# Sequence changes at the interface of a nanobody and a DUF1059 protein

The starting design was a 119-residue nanobody, modelled with its three binding loops (CDRs) against a bacterial DUF1059 domain-containing protein. All structures and mutational effects described here were computed, not measured.

Target sequence: MARQYIDCREFPSDSRCTVAISADSQEELMEAAVQHAVAVHGAKDTLEFREEVRRSMHAGTPPLKVA

Starting nanobody: QVKLQESGGGLVQPGESLTLSCAVSVRDAIIILHGWYRQAPGKQREMVASIDFYFKTKYLDSVKGRFTVSRDNTKNTVKLQMNSLKPEDTAIYYCNAVLREDYVESDYWGQGTQVTVSS

Predicted structure:
């Protein structure tokens, strides 16, 4: 299973979140990202939101800097 | 090429409802914000409703409780349910989408759809 990540820096919000989460399994990544989004970004844990999270997963490692 | 296509506008009587729909032709881009804006003749364009990546919504004060914005991941569409329409809601309604591709944001607009509420 290839390592994947989600990076809050892709989804600007009023909170200016810079968290990135990486995992070796999509299931681990999903649960961590959803719990983070619920707690920090006010998201609701719905099937619709989970699909957006899945579509936002990237292979590899988050970049050290973003423009 | 990303295209936004609005539909659902028309002529209605006060108190009636319309549903606007906006289809976004994306393949691999992530939509981080959808917005609906409107512009009446002689007035500045104003934000009416938005829904972000986290499905959080914002509304212009004068439409709160009457308009509802929603998004459908499976069809890449955003909808605006407009209830209890008033003559002052008459305007061209524009769909807006902000996309993220490789950490670069791009802003796209539709052509607009006319909503007319008779007086």
């Amino acid at each position: 299973m290839a390592r994947q990540y989600i990076d809050c820096r892709e989804f600007p919000s009023d909170s200016r979140c810079t968290v990135a989460i990486s995992a070796d399994s999509q299931e681990e990544l999903m649960e961590a990202a959803v719990q983070h989004a619920v707690a920090v970004h006010g998201a609701k844990d719905t099937l619709e939101f989970r699909e957006e999270v899945r579509r936002s997963m990237h292979a590899g490692t988050p970049p050290l800097k973003v423009a | 090429q990303v295209k936004l296509q609005e539909s659902g506008g028309g002529l209605v009587q006060p108190g009636e409802s319309l549903t606007l729909s906006c289809a976004v032709s994306v393949r691999d881009a992530i939509i981080i914000l959808h917005g609906w804006y409107r512009q009446a003749p002689g007035k500045q364009r104003e934000m009416v409703a938005s829904i972000d990546f986290y499905f959080k919504t914002k509304y212009l004060d004068s439409v709160k409780g009457r308009f509802t914005v929603s998004r459908d991941n499976t069809k890449n569409t955003v909808k605006l349910q407009m209830n209890s329409l008033k003559p002052e809601d008459t305007a061209i309604y524009y769909c807006n989408a902000v996309l993220r591709e490789d950490y670069v944001e791009s802003d796209y607009w539709g052509q607009g759809t006319q909503v007319t509420v008779s007086s």

Numbering is sequential along each chain, without an antibody scheme. In CDR2, Phe53, Tyr54 and Phe55 all lay against target Phe49, with the first two also meeting target Phe11. In CDR1, Ala29 and Ile30 rested at target Arg55, and Ile32 at target Phe11 and Pro12. Arg100 and Tyr103 of CDR3 covered target Asp7, Arg9 and Glu10, while framework Arg71 and Asn73 engaged target Glu52.

Every mutation was in the nanobody, and each variant was compared with the parent sequence, the best design at that point.

## 1. Positions 29, 54 and 55

Mutating Ala29 to Pro, Tyr54 to Arg and Phe55 to Tyr was predicted to weaken binding greatly. No reliable complex emerged. Proline lacks an amide hydrogen, which may have disturbed the backbone hydrogen bond to target Arg55, while arginine brought charge to a largely nonpolar site.

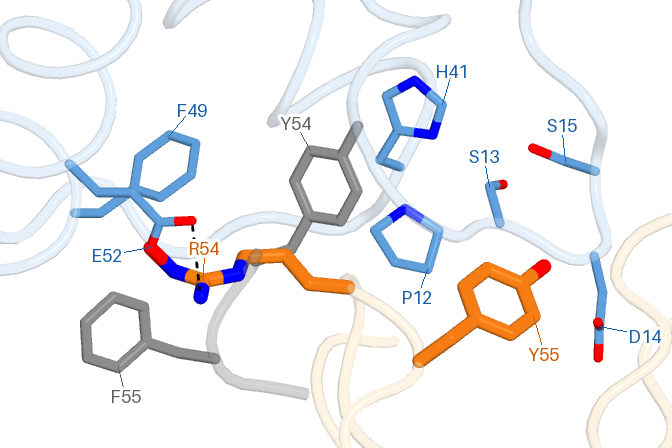
Tyr54 to Arg and Phe55 to Tyr near target His41, Phe49 and Glu52, with old side chains gray, new ones orange and target residues blue. Throughout, dashed lines are the polar contacts of just the one model drawn; some don't hold up in repeat predictions, and the text doesn't count them.

## 2. Positions 30, 54 and 100

Ile30 to Phe, Tyr54 to Ile and Arg100 to Gly gave a large predicted loss. The binding mode became uncertain. Isoleucine probably could not replace the ring that had contacted target Phe11, Ala37, His41, Ala43 and Phe49, and glycine offered no side chain to target Glu10.

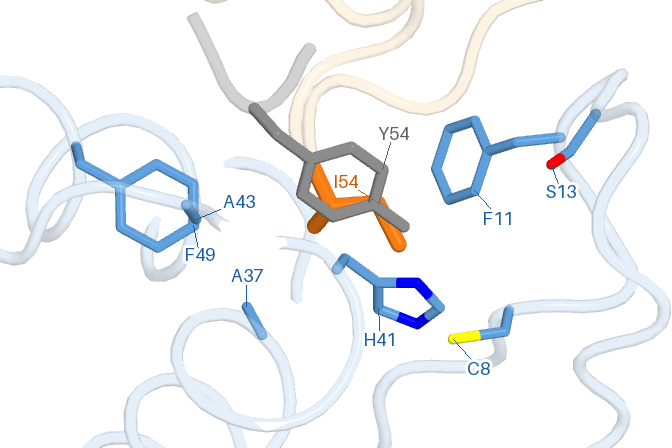
Tyr54 to Ile beside target Phe11, Ala37, His41 and Phe49.

## 3. Positions 30, 54 and 56

Ile30 to Val, Tyr54 to Trp and Lys56 to Arg were together predicted to weaken binding. Valine shortened a side chain that had lain on target Arg55 and Ser56, while the CDR2 mutations preserved aromaticity and charge. Without a dependable model, the cause remained unclear.

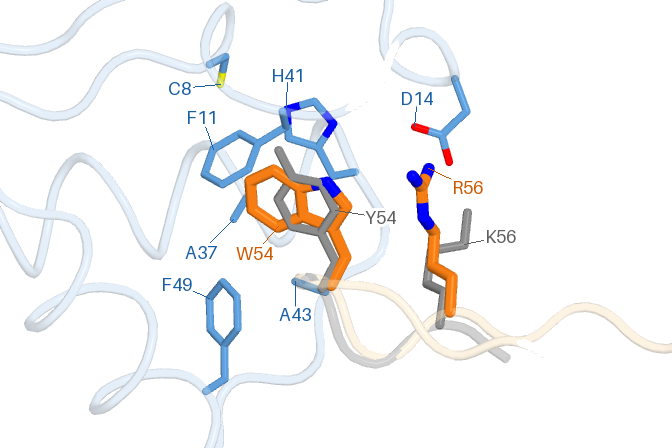
Tyr54 to Trp and Lys56 to Arg near target Phe11, Asp14 and His41.

## 4. Positions 53, 55 and 58

A large predicted loss followed Phe53 to Ile, Phe55 to Tyr and Lys58 to His. The nanobody could not be placed reliably. Lys58 had only grazed target Asp14, so suspicion fell on the rings, particularly Phe53, whose flat face had suited target Phe11 and Phe49.

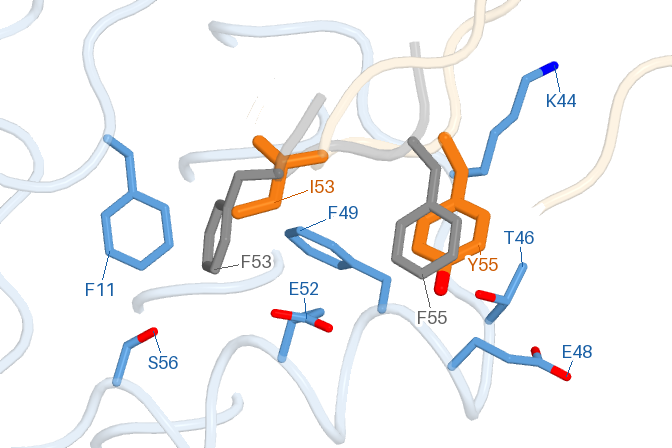
Phe53 to Ile and Phe55 to Tyr beside target Phe11, Glu48, Phe49 and Glu52.

## 5. Positions 32, 53 and 54

With Ile32 to Leu, Phe53 to His and Tyr54 to Lys, predicted binding weakened sharply. No clear arrangement survived. All three original residues had touched target Phe11, and histidine and lysine were probably too polar for this hydrophobic patch.

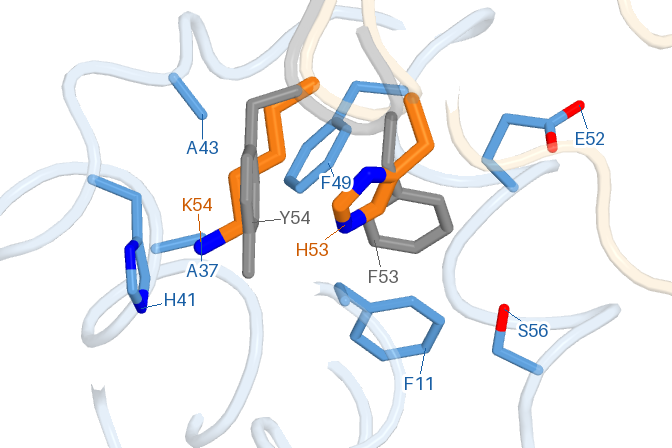
Tyr54 to Lys and Phe53 to His, laid onto the parent's pose, near target Phe11, His41 and Phe49.

## 6. Positions 54, 55 and 105

Tyr54 to Trp, Phe55 to Trp and Glu105 to Tyr were predicted to strengthen binding. Trp54 reached target Cys8 in place of Ala43, and Trp55 kept the contacts with target Glu48, Phe49 and Glu52. Glu105 had lacked a stable partner, whereas Tyr105 lay on target Pro12 and hydrogen-bonded to the Glu10 backbone. Nanobody Arg100 also gained a salt bridge to target Glu10, and Asn73 a backbone hydrogen bond to target Glu48.

Broader aromatic coverage plausibly helped, but Trp54 had also appeared in variant 3, so it did not ensure a gain. This variant became the parent sequence.

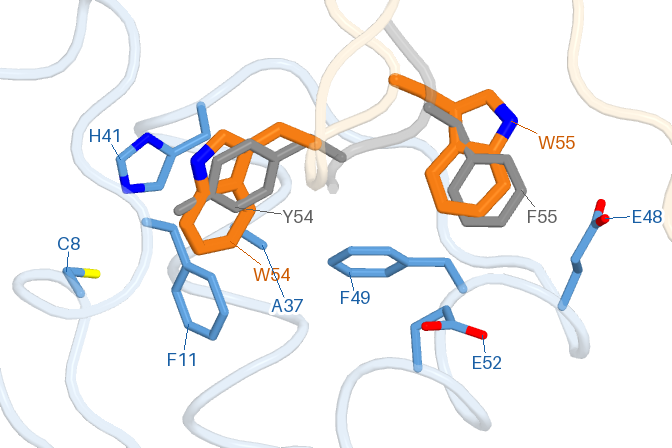
Tyr54 to Trp and Phe55 to Trp against target Cys8, Phe11, His41, Phe49 and Glu52.

## 7. Positions 28, 53 and 58

Asp28 to Gln, Phe53 to Glu and Lys58 to Arg produced a large predicted loss. The complex was poorly defined. Arginine retained the charge with which Lys58 now paired with target Asp14. The likelier problem was Glu53, an acid introduced by target Phe11, Phe49 and the similarly charged Glu52.

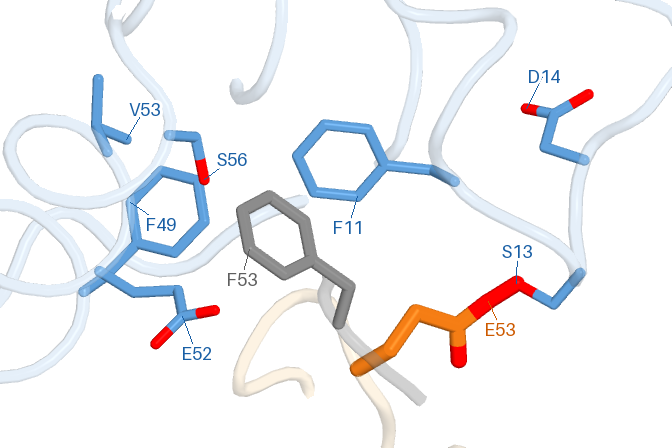
Phe53 to Glu near target Phe11, Phe49 and Glu52.

## 8. Positions 30, 52 and 103

Predicted binding fell steeply with Ile30 to Ser, Asp52 to Leu and Tyr103 to Trp. No trustworthy structure resulted. Tyr103 had hydrogen-bonded to target Asp7 while lying against Glu10, Pro63 and Val66, a fit that the larger, hydroxyl-free tryptophan may have spoiled. Nanobody Asp52 had no lasting target contact but could have supported CDR2.

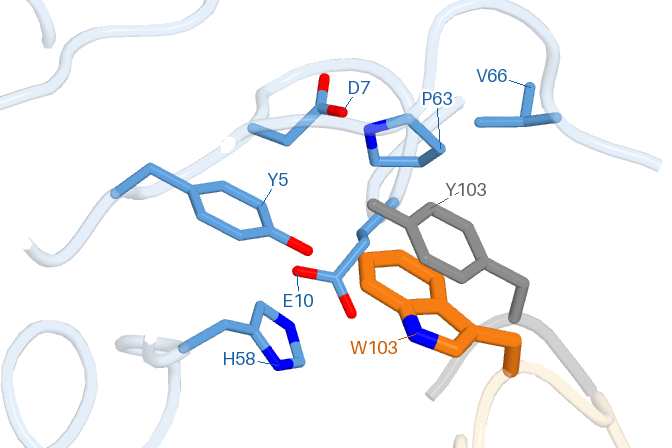
Tyr103 to Trp, superimposed on the parent's pose, near target Asp7, Glu10, Pro63 and Val66.

## 9. Positions 100, 103 and 105

Arg100 to Tyr, Tyr103 to Phe and Tyr105 to Val were predicted to weaken binding. Tyr100 still touched target Glu10, without the salt bridge. Phe103 kept target Pro63 and Val66 but lost Glu10 and the hydrogen bond to Asp7, and Val105 no longer engaged the target. Together these changes suggested that nonpolar contact alone served this acidic edge poorly.

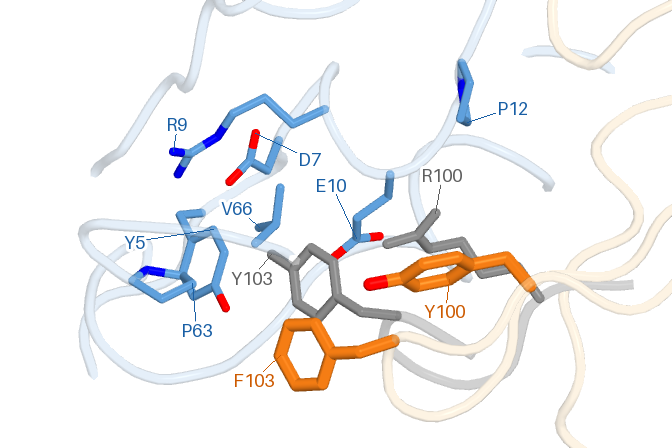
Tyr103 to Phe and Arg100 to Tyr near target Asp7, Glu10, Pro63 and Val66.

## 10. Positions 28, 30 and 56

Asp28 to Tyr, Ile30 to Asn and Lys56 to Gln left predicted binding essentially unchanged. Tyr28 took over the backbone hydrogen bond to target Arg55 from Ala29, while Asn30 lost contact. Gln56 newly met target His41 and Gly42, and Ile32 regained target Pro12. These exchanges apparently balanced, and the parent sequence was retained.

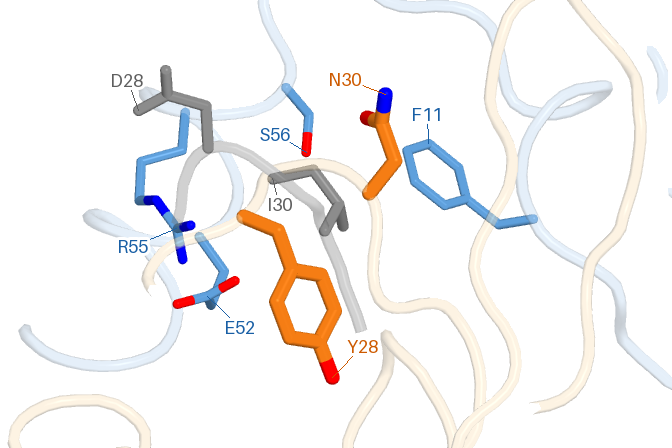
Ile30 to Asn and Asp28 to Tyr near target Arg55 and Ser56.

## 11. Positions 52, 102 and 103

The combination of Asp52 to Ala, Asp102 to Ala and Tyr103 to Thr brought a large predicted loss. Placement was again unreliable. The aspartates had made little or no target contact, whereas threonine was probably too short to span target Asp7, Pro63 and Val66 as tyrosine had.

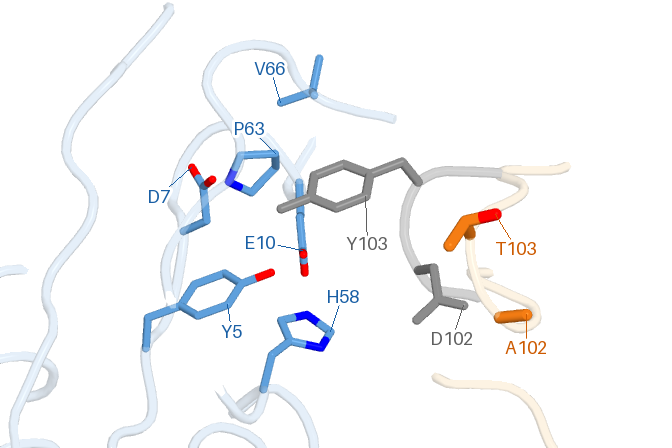
Tyr103 to Thr and Asp102 to Ala near target Asp7, Glu10, His58 and Pro63.

## 12. Positions 56, 100 and 104

Lys56 to Arg, Arg100 to Thr and Val104 to Glu were predicted to strengthen binding greatly. Thr100 replaced the salt bridge to target Glu10 with a hydrogen bond, and nanobody Asp102 and Tyr103 gained backbone hydrogen bonds to the same residue. A short polar side chain may have let CDR3 settle around this glutamate. Arg56 only brushed target Ser13, Asp14 and His41, and Glu104 had no persistent contact. All three were carried forward, their separate contributions unresolved.

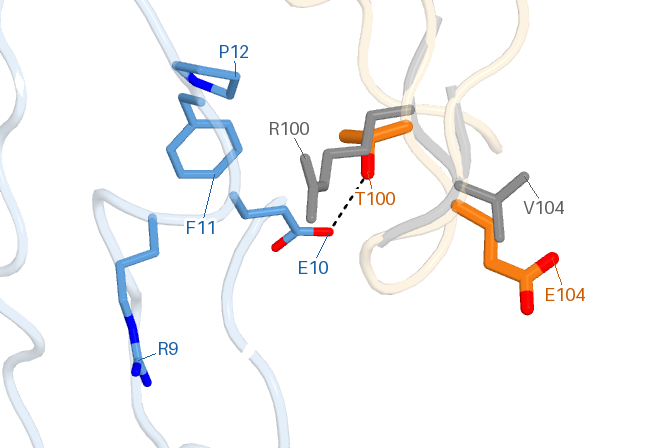
Arg100 to Thr and Val104 to Glu near target Arg9, Glu10, Phe11 and Pro12.

## 13. Positions 29, 32 and 57

Ala29 to Ser, Ile32 to Thr and Thr57 to Pro had no appreciable predicted effect. Ser29 kept the backbone hydrogen bond to target Arg55, and position 57 remained uninvolved. Thr32 largely gave up target Phe11, perhaps offset by Ile30 reaching target Ser56. The parent sequence stood.

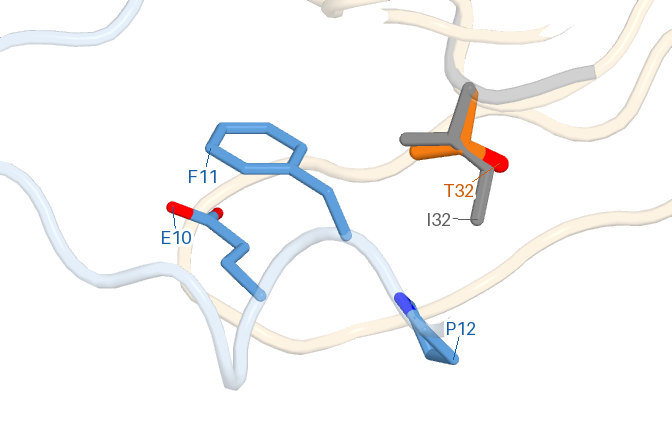
Ile32 to Thr beside target Glu10, Phe11 and Pro12.

## 14. Positions 29, 33 and 57

Predicted binding stayed about level with Ala29 to Ser, Leu33 to Glu and Thr57 to Pro. The bond to target Arg55 persisted, as expected of a backbone interaction, and neither Glu33 nor Pro57 held a target contact. None of these mutations was adopted here.

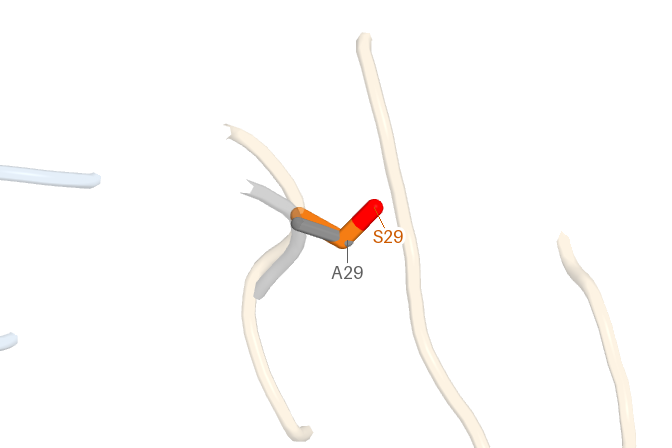
Ala29 to Ser, with no target residue close enough to be drawn.

## 15. Positions 33, 34 and 57

Leu33 to Glu, His34 to Asp and Thr57 to Pro yielded a predicted gain. None had steady target contact before or after, but Ile30 reached target Ser56 and Arg56 hydrogen-bonded to the target His41 backbone. Comparison with variant 14 implicated Asp34, although that variant had also carried Ser29. The effect was presumably indirect, perhaps through loop positioning. This became the parent sequence.

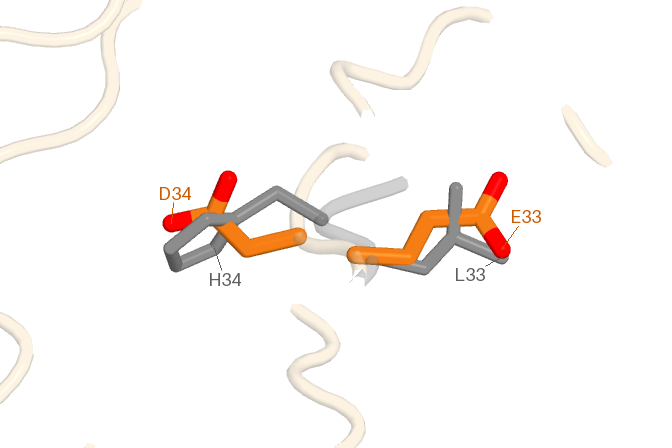
Leu33 to Glu and His34 to Asp, with no target residue near enough to show.

## 16. Positions 30, 32 and 53

Ile30 to Phe, Ile32 to Val and Phe53 to Val were predicted to weaken binding severely. No convincing complex formed. Both valines shrank side chains that had covered target Phe11, and Phe30 may have crowded target Arg55 and Ser56.

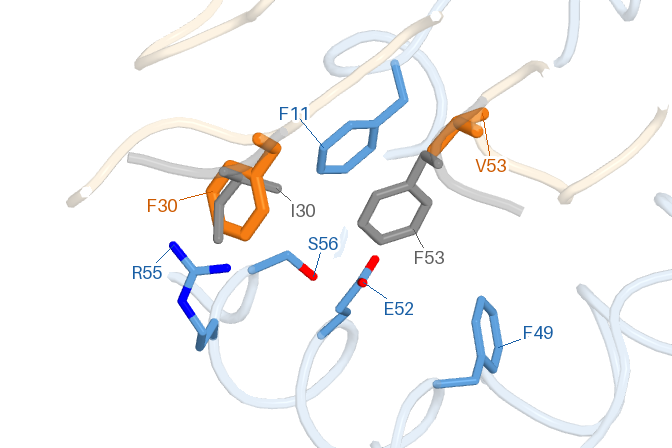
Ile30 to Phe and Phe53 to Val near target Phe11, Phe49, Arg55 and Ser56.

## 17. Positions 28, 54 and 100

Asp28 to Ser, Trp54 to Tyr and Thr100 to Arg caused a large predicted loss. Ser28, like aspartate, only skimmed target Arg55. Tyr54 lost target Cys8 and Phe11. Arg100 restored the salt bridge to target Glu10, but Asp102 lost its bond to that residue and its contact with target His58. Ile30 also left target Ser56, while Arg56 settled against target His41 and Gly42. The two reversions were the likely cause, suggesting that the salt bridge could not compensate for poorer fit.

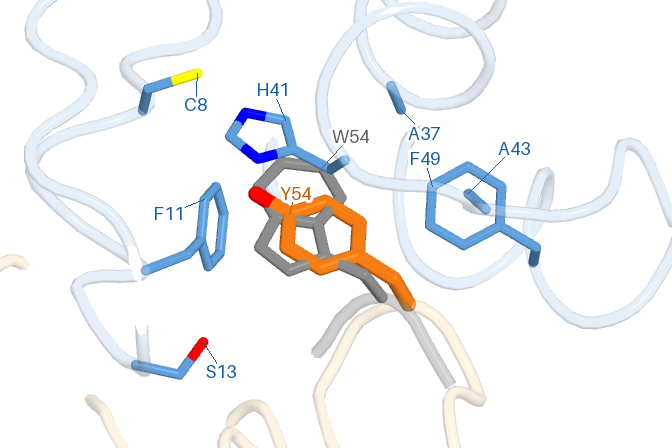
Trp54 to Tyr among target Cys8, Phe11, Ala37, His41 and Phe49.

## 18. Positions 54, 55 and 102

Trp54 to Met, Trp55 to His and Asp102 to Thr also changed predicted binding, giving a large loss. The model became unreliable. Flexible methionine and the small imidazole ring probably covered target Phe49 and its surroundings less well, and Thr102 may have disturbed contacts with target Glu10 and His58.

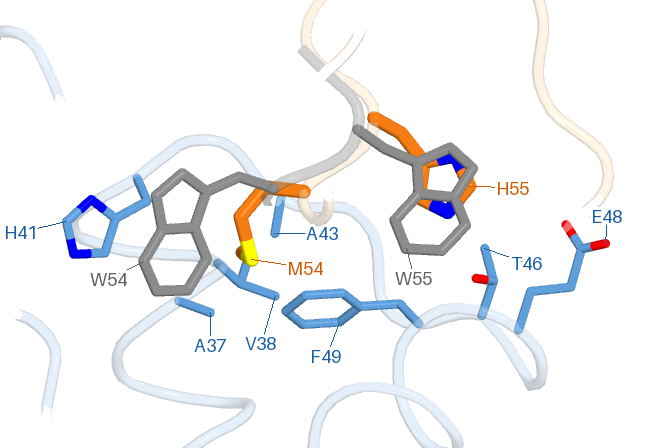
Trp54 to Met and Trp55 to His, overlaid on the parent's pose, near target Ala37, His41, Glu48 and Phe49.

## The final design and the target's preferences

Variant 15 was the best overall, with a confidently modelled interface and much stronger predicted binding than the start. It combined nanobody Glu33, Asp34, Trp54, Trp55, Arg56, Pro57, Thr100, Glu104 and Tyr105.

Final nanobody: QVKLQESGGGLVQPGESLTLSCAVSVRDAIIIEDGWYRQAPGKQREMVASIDFWWRPKYLDSVKGRFTVSRDNTKNTVKLQMNSLKPEDTAIYYCNAVLTEDYEYSDYWGQGTQVTVSS

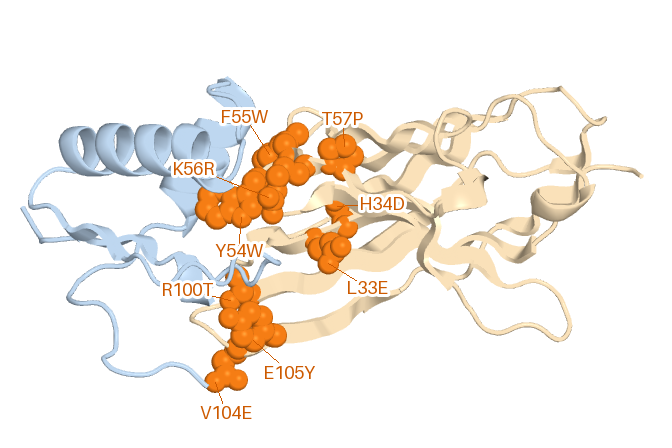
The final complex, with the target pale blue, the nanobody pale orange and side chains differing from the start as orange spheres.

Although mutations were never tested singly, the predictions favored an aromatic cluster of Phe53, Trp54 and Trp55 over the patch around target Phe11 and Phe49, with Trp54 extending to target Cys8. At the acidic edge, they favored short, polar Thr100 and the backbone bonds of Asp102 and Tyr103 to target Glu10. Tyrosine suited position 103, bonding to target Asp7, and position 105, covering target Pro12. Arg56 supplied a positive charge that paired with target Asp14 in the final model. CDR1 was more tolerant, holding target Arg55 largely through backbone bonds.

The predictions argued against replacing Phe53 or Tyr103, placing charged or nonaromatic residues at position 54, and assuming that an available salt bridge to target Glu10 was worth more than a close fit around it.